# Antibody variants against an archaeal TATA-box-binding protein

The target is an archaeal TATA-box-binding protein.

Target sequence: MRKGGIKIKKDATVTVQNIVASINLGGRVQLEETARSLPRSMYEPEQFPGLIHRMLDPKTVILIFTSGKLVCTGAKTEKDVFRSVNNLHSTLEEKNLMIYD

Starting antibody Fv, numbered sequentially along each chain: VH: QVQLQHSGGGLEQPGGSLRISCAASGFTINSYIMSWVRQAPGKGLQWVSTIYTIINTGHYADSVRGRFTVSRDTSKNMVYLQMNSLRVEDTALYYCVKALLGFDFWGQGTLVTVSS VL: DIQMTQSPATLSVSPGETVTLSCRASQSIDNDLAWYRHKAGQAPMILVSGASSRESGAPARFSGSGYGTEFTLTITSLQSEDFAVYYCLQSYHEPPTFGQGTKVEVK

Modelled complex:
């Protein structure tokens, strides 16, 4: 059953195609070093001020800004948004790419 | 039912310009990454460009950088490839591709021929 | 750029056979490898992503494996629609690069 109490035929199917989420990591990110350290990453600040990272599992695209703001797109479930963000954040910490002040 | 409809192909002379287009239906292009991949006659597949549609930012193969521009019109759900300073080696079947990580769904392609 | 090398270049086989196609990357791409079938006159079709994950719509007879630099695609019980050219693609490093293709043809 979807939110709002709407009744749907038993055999109806709803598929979420894409979720766009904004997240704050609570620390700054070293974007140039991140682009050199992570696969599937592009950082061309003349074109776009954030780093574009493509995550293989879950299949998502994450925009990473120096401020620690993330934009996660391409996830089909909220659970996959959290998995993507947590996986990325763990990787950034393991590689010492976060700055906390 | 995802569909990618091509248009705008044809014959050009070296140094000329051509714009090819891709109309998407069954999904919103702003929710995905869109790419162009080409196949020259008798050759394999070659990535040409990618547009990160949500931020309207293009990324290009070295062989086309500076000559080709990828763009989109989210209101019409369209992707474009503007090809300037065309060369004979740009002759190919150009595919529009719905992408996220890999190239998930491909259009049928449009032929671009560059010859004098 | 990462070079992707496919082997064999051409494979002549009969329907119903099992075949294995190979793809080698010039440096590690972890498991960021996809396989495509390209039948004449049609758009390419994704079969496998992440080296081993069969995509929705791809027949169960396709399976992929590999990690690092060596990858394979296995097609069990080859069907008539499987006579086509197969490509591998890496997207681990920019730019994305394809292998040169393996043509699977009827004997």
């Amino acid at each position: 059953m979807r939110k709002g109490g709407i009744k749907i035929k038993k055999d109806a199917t709803v598929t979420v195609q894409n979720i766009v989420a904004s997240i704050n990591l609570g620390g700054r990110v070293q974007l140039e070093e991140t682009a050199r350290s992570l696969p599937r990453s592009m950082y061309e600040p003349e074109q776009f001020p954030g780093l574009i990272h493509r995550m293989l599992d879950p299949k998502t695209v994450i925009l990473i800004f120096t401020s620690g703001k993330l934009v996660c797109t391409g996830a089909k479930t909220e659970k996959d948004v959290f998995r993507s963000v947590n996986n990325l954040h763990s990787t950034l910490e393991e590689k010492n790419l976060m700055i906390y002040d | 039912q995802v569909q990618l409809q091509h248009s705008g192909g044809g014959l050009e002379q070296p140094g000329g310009s051509l714009r090819i287009s891709c109309a998407a239906s069954g999904f919103t292009i702003n929710s995905y990454i869109m790419s162009w991949v080409r196949q020259a006659p008798g050759k394999g597949l070659q990535w040409v460009s990618t547009i990160y549609t949500i931020i309207n930012t293009g990324h290009y193969a070295d062989s086309v950088r500076g000559r080709f521009t990828v763009s989109r019109d989210t209101s019409k759900n369209m992707v474009y490839l503007q090809m300037n300073s065309l060369r004979v080696e740009d002759t190919a079947l150009y595919y529009c591709v719905k992408a996220l990580l890999g190239f998930d769904f491909w259009g049928q392609g449009t032929l671009v021929t560059v010859s004098s | 750029d990462i070079q992707m090398t496919q082997s064999p270049a051409t494979l002549s086989v009969s329907p119903g056979e099992t075949v294995t196609l190979s793809c080698r990357a010039s440096q590690s791409i972890d498991n960021d490898l996809a396989w495509y079938r390209h039948k004449a006159g049609q758009a390419p079709m994704i079969l496998v992503s992440g080296a081993s994950s069969r995509e929705s719509g791809a027949p169960a007879r396709f399976s992929g494996s590999g990690y690092g630099t060596e990858f394979t695609l296995t097609i069990t019980s080859l069907q008539s629609e499987d006579f086509a050219v197969y490509y591998c693609l890496q997207s681990y490093h920019e730019p994305p690069t394809f292998g040169q293709g393996t043509k699977v043809e009827v004997k």

The structures here are predictions, and each outcome is computed from them rather than measured.

## 1. Heavy-chain T28->N

Heavy-chain T28->N gives a lower predicted affinity than the starting design. T28 sits in CDR-H1 without any lasting hold on the target, yet with asparagine there the complex cannot be modelled with confidence. The contacts do not explain the drop, and the starting design remains the running best.

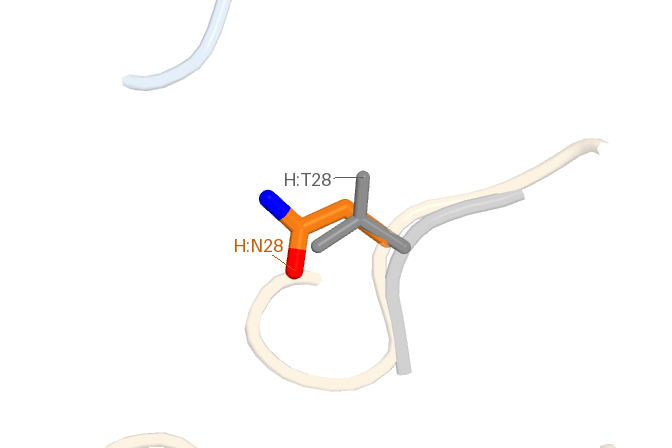
Heavy-chain T28->N, with no target residue near enough to draw; close-ups show the old side chain in gray, the new one in orange and target residues in blue. Here and below, any dashes link polar atoms that lie close in one sampled model; some don't hold up in repeat predictions, and the text doesn't count them.

## 2. Light-chain E94->R

With light-chain E94->R, predicted affinity is much lower. The glutamate, in CDR-L3, forms a salt bridge with R54 on a target strand. Arginine reverses the charge, and no reliable binding pose emerges. Replacing an attractive pair with like charges is the probable cause, and E94 stays.

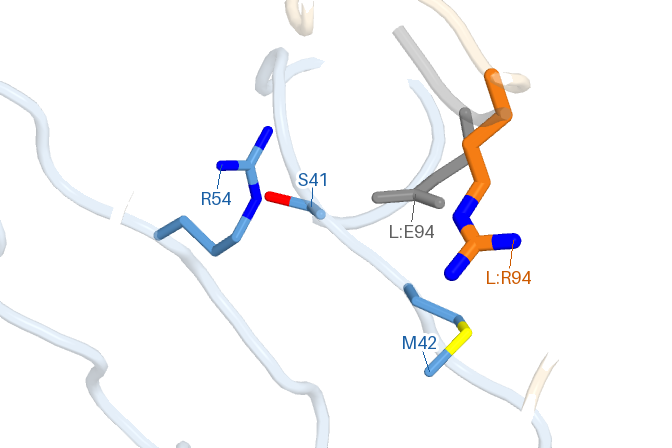
Light-chain E94->R beside target S41, M42 and R54.

## 3. Heavy-chain I55->F

Heavy-chain I55->F leaves predicted affinity about the same. From CDR-H2, the isoleucine rests on a hydrophobic patch made of target F48, I52 and L63. Phenylalanine holds only L63, but heavy-chain T57 now lies against target F48, and heavy-chain H59 hydrogen-bonds to target E44. These gains may offset the losses. The running best keeps isoleucine.

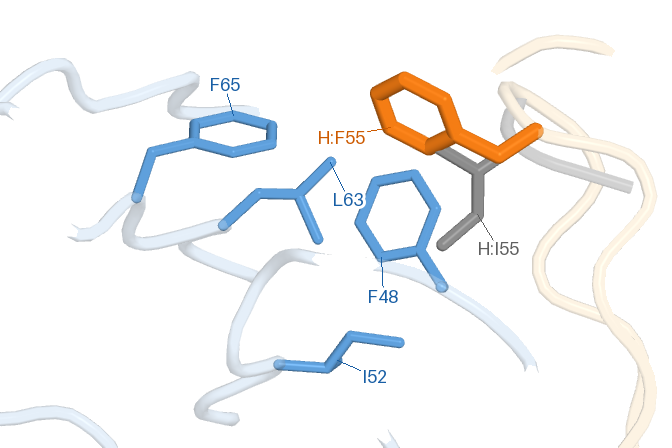
Heavy-chain I55->F among target F48, I52, L63 and F65.

## 4. Heavy-chain I33->L

Predicted affinity is essentially unchanged by heavy-chain I33->L. This CDR-H1 side chain leans on target V61, and leucine does so just as isoleucine did. The spot seems to accept either shape of a medium-sized aliphatic residue, and the edit is not adopted.

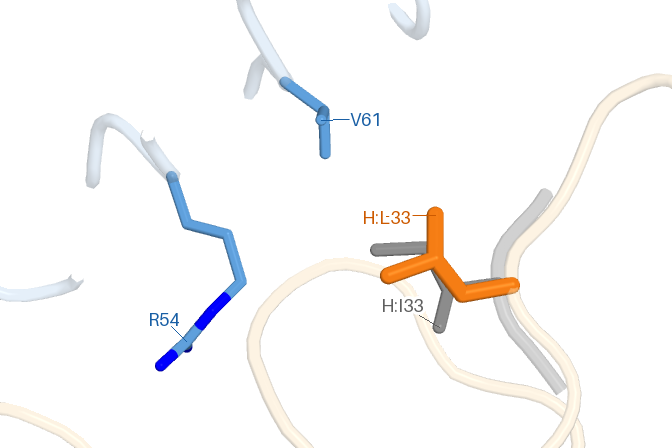
Heavy-chain I33->L near target R54 and V61.

## 5. Heavy-chain I33->F + light-chain E55->G

Heavy-chain I33->F + light-chain E55->G makes predicted affinity far lower. Beforehand, I33 contacts target V61, and E55, in CDR-L2, forms a salt bridge with target K59. The variant has no trustworthy pose to inspect. An aromatic ring might crowd the space over V61, and glycine cannot supply the salt bridge, but the two effects cannot be separated. Neither edit is kept.

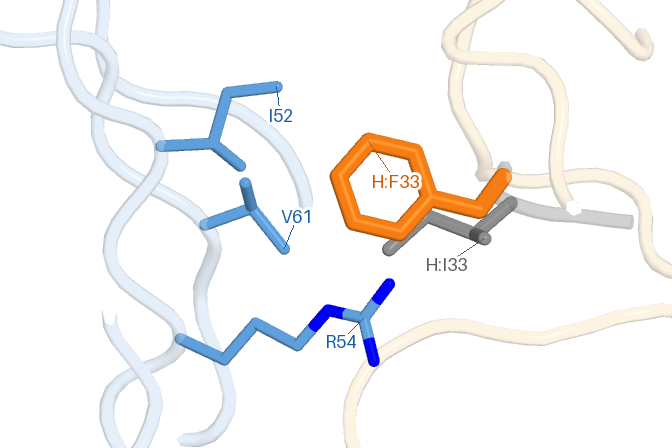
Heavy-chain I33->F near target I52, R54 and V61.

## 6. Heavy-chain T57->V

Predicted affinity is higher with heavy-chain T57->V. The CDR-H2 threonine only grazes target Q47 and F48, whereas valine settles against both, and heavy-chain Y52 picks up a contact with target R54. Valine has nearly the shape of threonine, with a methyl in place of the hydroxyl, which probably suits the nonpolar ring of F48 better. This variant becomes the running best.

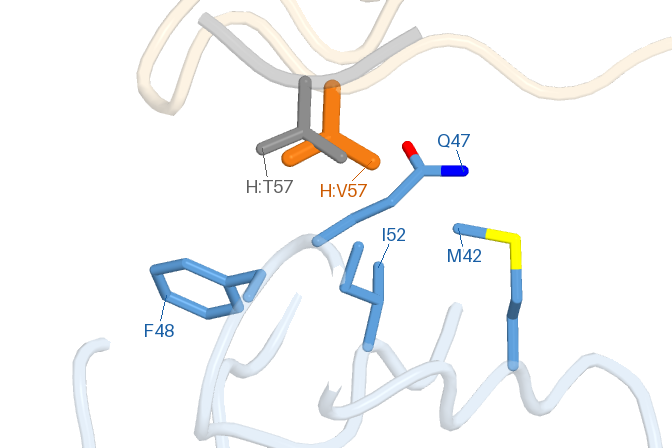
Heavy-chain T57->V with target M42, Q47, F48 and I52.

## 7. Heavy-chain G58->W

Heavy-chain G58->W makes no appreciable difference to predicted affinity. The CDR-H2 glycine just brushes target E44 and Q47. Tryptophan lies against Q47 and makes a backbone hydrogen bond to it, while heavy-chain V57 reaches target I52. Elsewhere, heavy-chain L100 lets go of target G74, so the gains may be cancelled by a loss. The running best is unchanged.

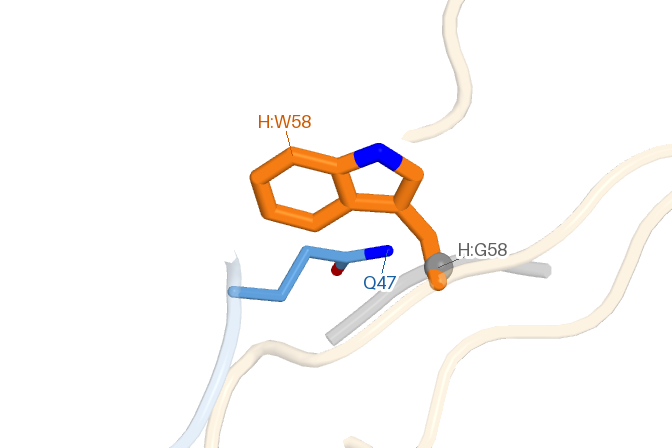
Heavy-chain G58->W next to target Q47.

## 8. Heavy-chain L101->T

Heavy-chain L101->T yields a higher predicted affinity. In the running best, this CDR-H3 leucine nestles against target R54, M55, L56 and K59. Threonine preserves all of that and adds a backbone hydrogen bond to R54. The shorter side chain plausibly lets the main chain approach closely enough to bond without giving up the packing. T101 is carried forward.

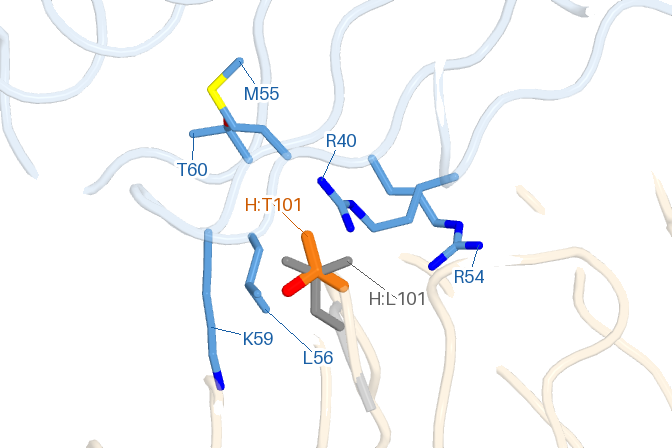
Heavy-chain L101->T surrounded by target R40, R54, M55, L56, K59 and T60.

## 9. Heavy-chain T101->K

Predicted affinity is lower after heavy-chain T101->K. Lysine keeps neither the threonine's hydrogen bond to target R54 nor its fit against R54, M55, L56 and K59. Target K59 also loses its salt bridges to heavy-chain D104 and light-chain E55. A long, positive side chain is likely unwelcome between R54 and K59, where uncharged leucine and threonine both fit. Threonine stays.

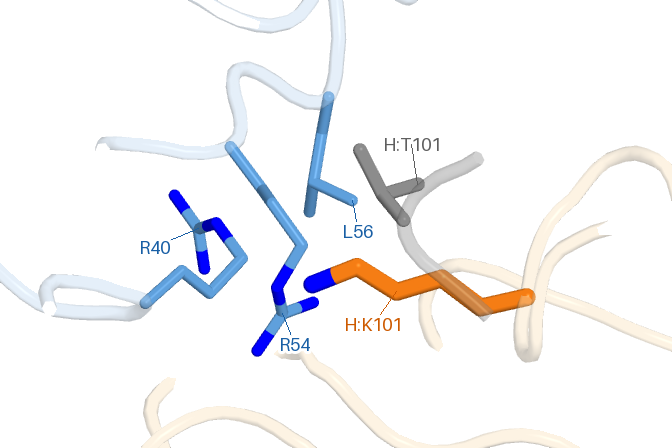
Heavy-chain T101->K with target R40, R54 and L56, the old binder laid onto the new pose.

## 10. Heavy-chain G58->T + G102->A

The heavy-chain pair G58->T + G102->A brings a higher predicted affinity. Position 58 goes from skimming target Q47 to making a backbone hydrogen bond with it, and heavy-chain V57 extends onto target I52. Position 102, in CDR-H3, has no persistent target contact as either glycine or alanine.

Tryptophan at 58 made the same new contacts without a net gain, so they may not be the whole explanation. Replacing glycines could also stiffen the two loops, but neither edit can be credited alone. Both join the running best.

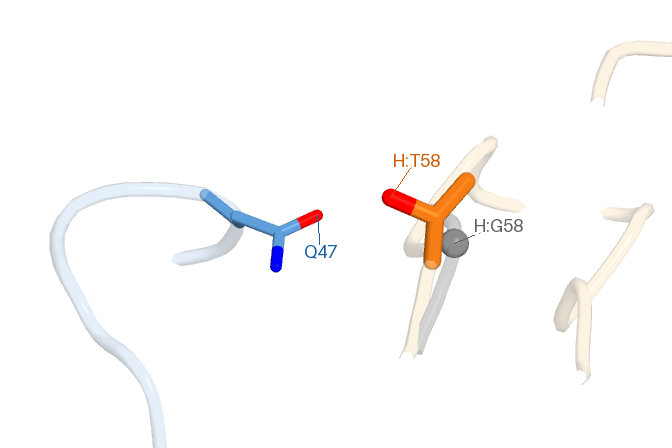
Heavy-chain G58->T next to target Q47.

## 11. Heavy-chain G26->P + Y52->S

For heavy-chain G26->P + Y52->S, predicted affinity is much lower. G26, in CDR-H1, has only a glancing contact with target Q17, which proline loses. Y52, in CDR-H2, covers target M42, I52 and R54, while serine scarcely reaches M42 and I52. Removing the ring is the more visible loss, although proline could also strain its loop. Both edits are discarded.

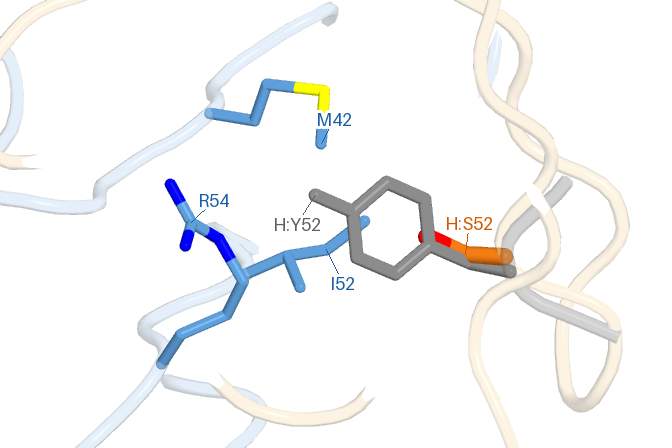
Heavy-chain Y52->S facing target M42, I52 and R54.

## 12. Heavy-chain T28->N

Made on the current running best, heavy-chain T28->N leaves predicted affinity about level. Neither threonine nor asparagine engages the target consistently. The same edit was unfavorable in the starting design, so its effect seems to depend on the background rather than on any contact of its own. T28 is retained.

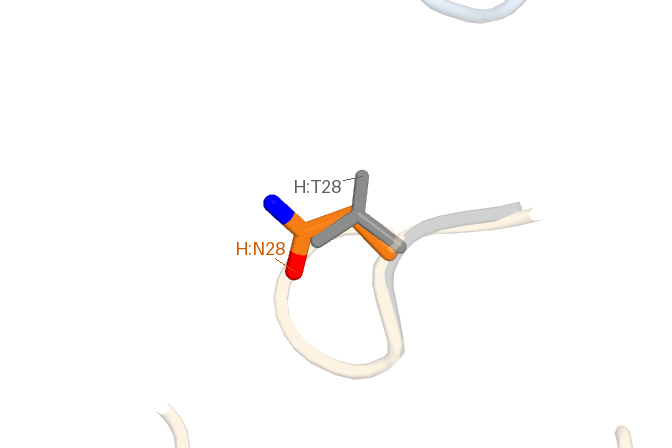
Heavy-chain T28->N, with no target residue close enough to be shown.

## 13. Heavy-chain I55->L

Heavy-chain I55->L sends predicted affinity far lower. Leucine touches the same target F48, I52 and L63 as isoleucine, so the contacts do not account for the result. Fine details of fit may matter, but phenylalanine was tolerated in the starting design, which argues against a simple rule about size or branching. Isoleucine remains.

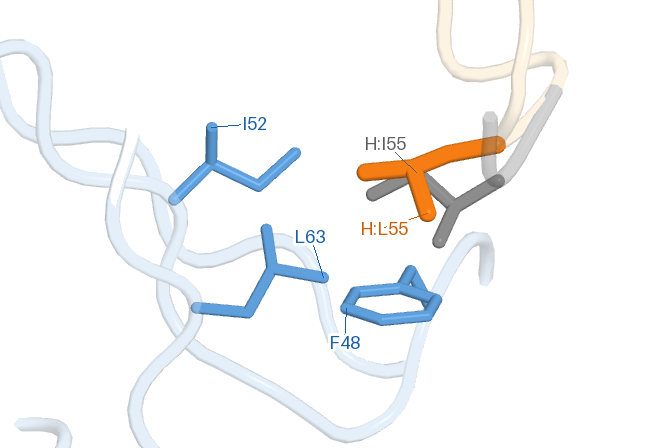
Heavy-chain I55->L against target F48, I52 and L63.

## 14. Heavy-chain T58->R

Predicted affinity hardly moves with heavy-chain T58->R. Arginine maintains the backbone hydrogen bond to target Q47, as tryptophan and threonine did. A bond made through the main chain can evidently survive very different side chains here. The running best keeps threonine.

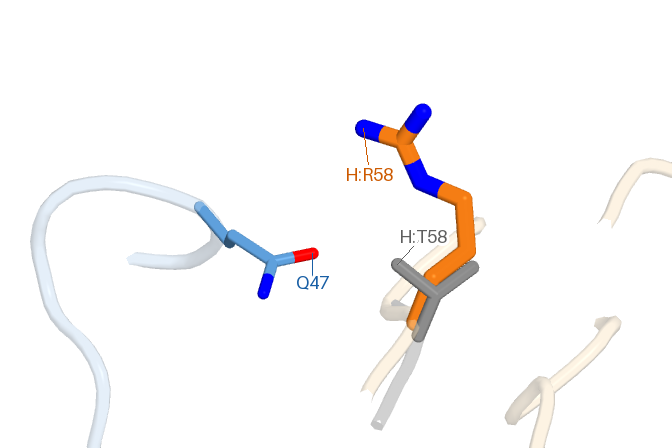
Heavy-chain T58->R beside target Q47.

## 15. Heavy-chain Y52->F + light-chain E55->D

Combining heavy-chain Y52->F + light-chain E55->D results in a lower predicted affinity. Phenylalanine still covers target M42 and I52 but misses R54, which tyrosine reached. Aspartate keeps the negative charge yet loses the salt bridge to target K59, presumably because it is shorter than glutamate. Light-chain S49, in the framework, hydrogen-bonds to K59 instead. Either edit could be responsible, and neither is carried forward.

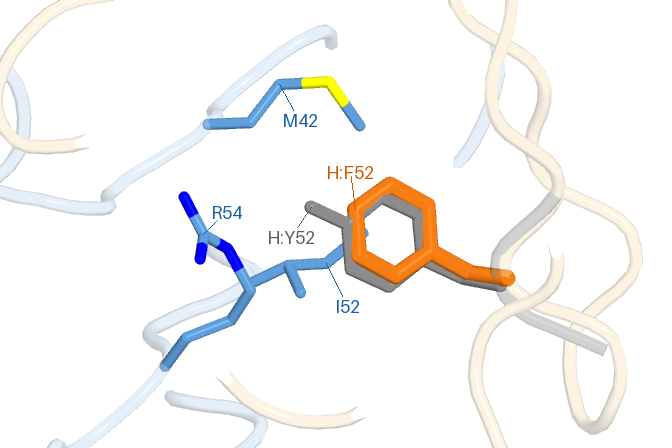
Heavy-chain Y52->F with target M42, I52 and R54.

## 16. Light-chain S91->G

With light-chain S91->G, predicted affinity comes out higher. This CDR-L3 position makes a backbone hydrogen bond to target R54 both before and after the edit, so the contacts offer no explanation. Glycine may relieve crowding or let the loop adopt a more comfortable conformation. The variant becomes the running best.

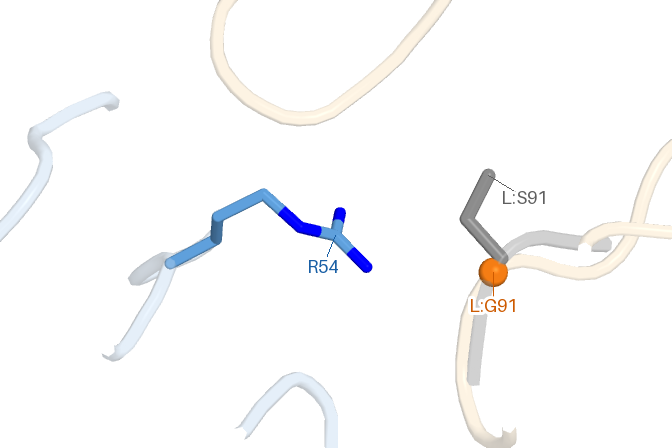
Light-chain S91->G near target R54.

## 17. Heavy-chain F103->E + light-chain E94->R

Predicted affinity is far lower for heavy-chain F103->E + light-chain E94->R. F103, in CDR-H3, has no regular contact with the target, and glutamate there only brushes target K76. Arginine at light-chain 94 gives up the salt bridge to target R54, pairing with target E44 and lying against M42 instead. Meanwhile, heavy-chain L100 loses target K59 and G74, and heavy-chain T101 loses its hydrogen bond to R54.

E94->R alone was very unfavorable in the starting design, so it likely contributes here, though a charge replacing F103 could also unsettle CDR-H3. Neither edit is kept.

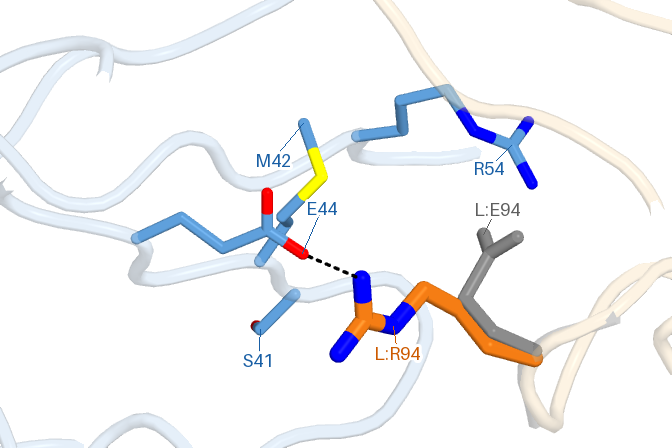
Light-chain E94->R with target S41, M42, E44 and R54.

## The final design and what the target wants

The overall best is variant 16, which carries heavy-chain T57->V + G58->T + L101->T + G102->A and light-chain S91->G. Its interface is modelled confidently, and its predicted affinity is much higher than that of the starting design.

Final sequence: VH: QVQLQHSGGGLEQPGGSLRISCAASGFTINSYIMSWVRQAPGKGLQWVSTIYTIINVTHYADSVRGRFTVSRDTSKNMVYLQMNSLRVEDTALYYCVKALTAFDFWGQGTLVTVSS VL: DIQMTQSPATLSVSPGETVTLSCRASQSIDNDLAWYRHKAGQAPMILVSGASSRESGAPARFSGSGYGTEFTLTITSLQSEDFAVYYCLQGYHEPPTFGQGTKVEVK

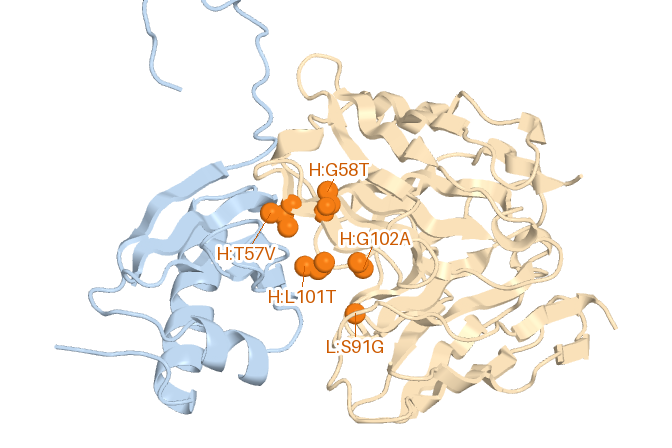
The whole final complex, with the target in pale blue, the binder in pale orange and the side chains that differ from the start as orange spheres.

The predictions favor acidic partners for the target's basic residues. Target R54 pairs with light-chain E94 and takes backbone hydrogen bonds from light-chain G91 and heavy-chain T101. Target K59 pairs with light-chain E55 and heavy-chain D104, and target R40 with light-chain D32. Near R54, the preferred residues are compact and uncharged: threonine at heavy-chain 101 and glycine at light-chain 91.

Across target M42, F48, I52, V61 and L63, the predictions favor close hydrophobic cover from the heavy chain: isoleucine or leucine at 33, tyrosine at 52, isoleucine at 55 and valine at 57. Heavy-chain 58 reaches target Q47 through its backbone and accepts varied side chains, with the gain from threonine seen only alongside A102. Heavy-chain S31 on target N18, H59 on M42 and L100 on K59, V61 and G74 also contribute contacts, as does light-chain Y92 on target P39 and R40, but none was varied.

The models argue against positive charge at light-chain 94 or heavy-chain 101, and against leucine at heavy-chain 55, however conservative it looks. With less certainty, since those edits came in pairs, they also favor leaving heavy-chain Y52 and light-chain E55 at full length and keeping an aromatic ring out of heavy-chain 33.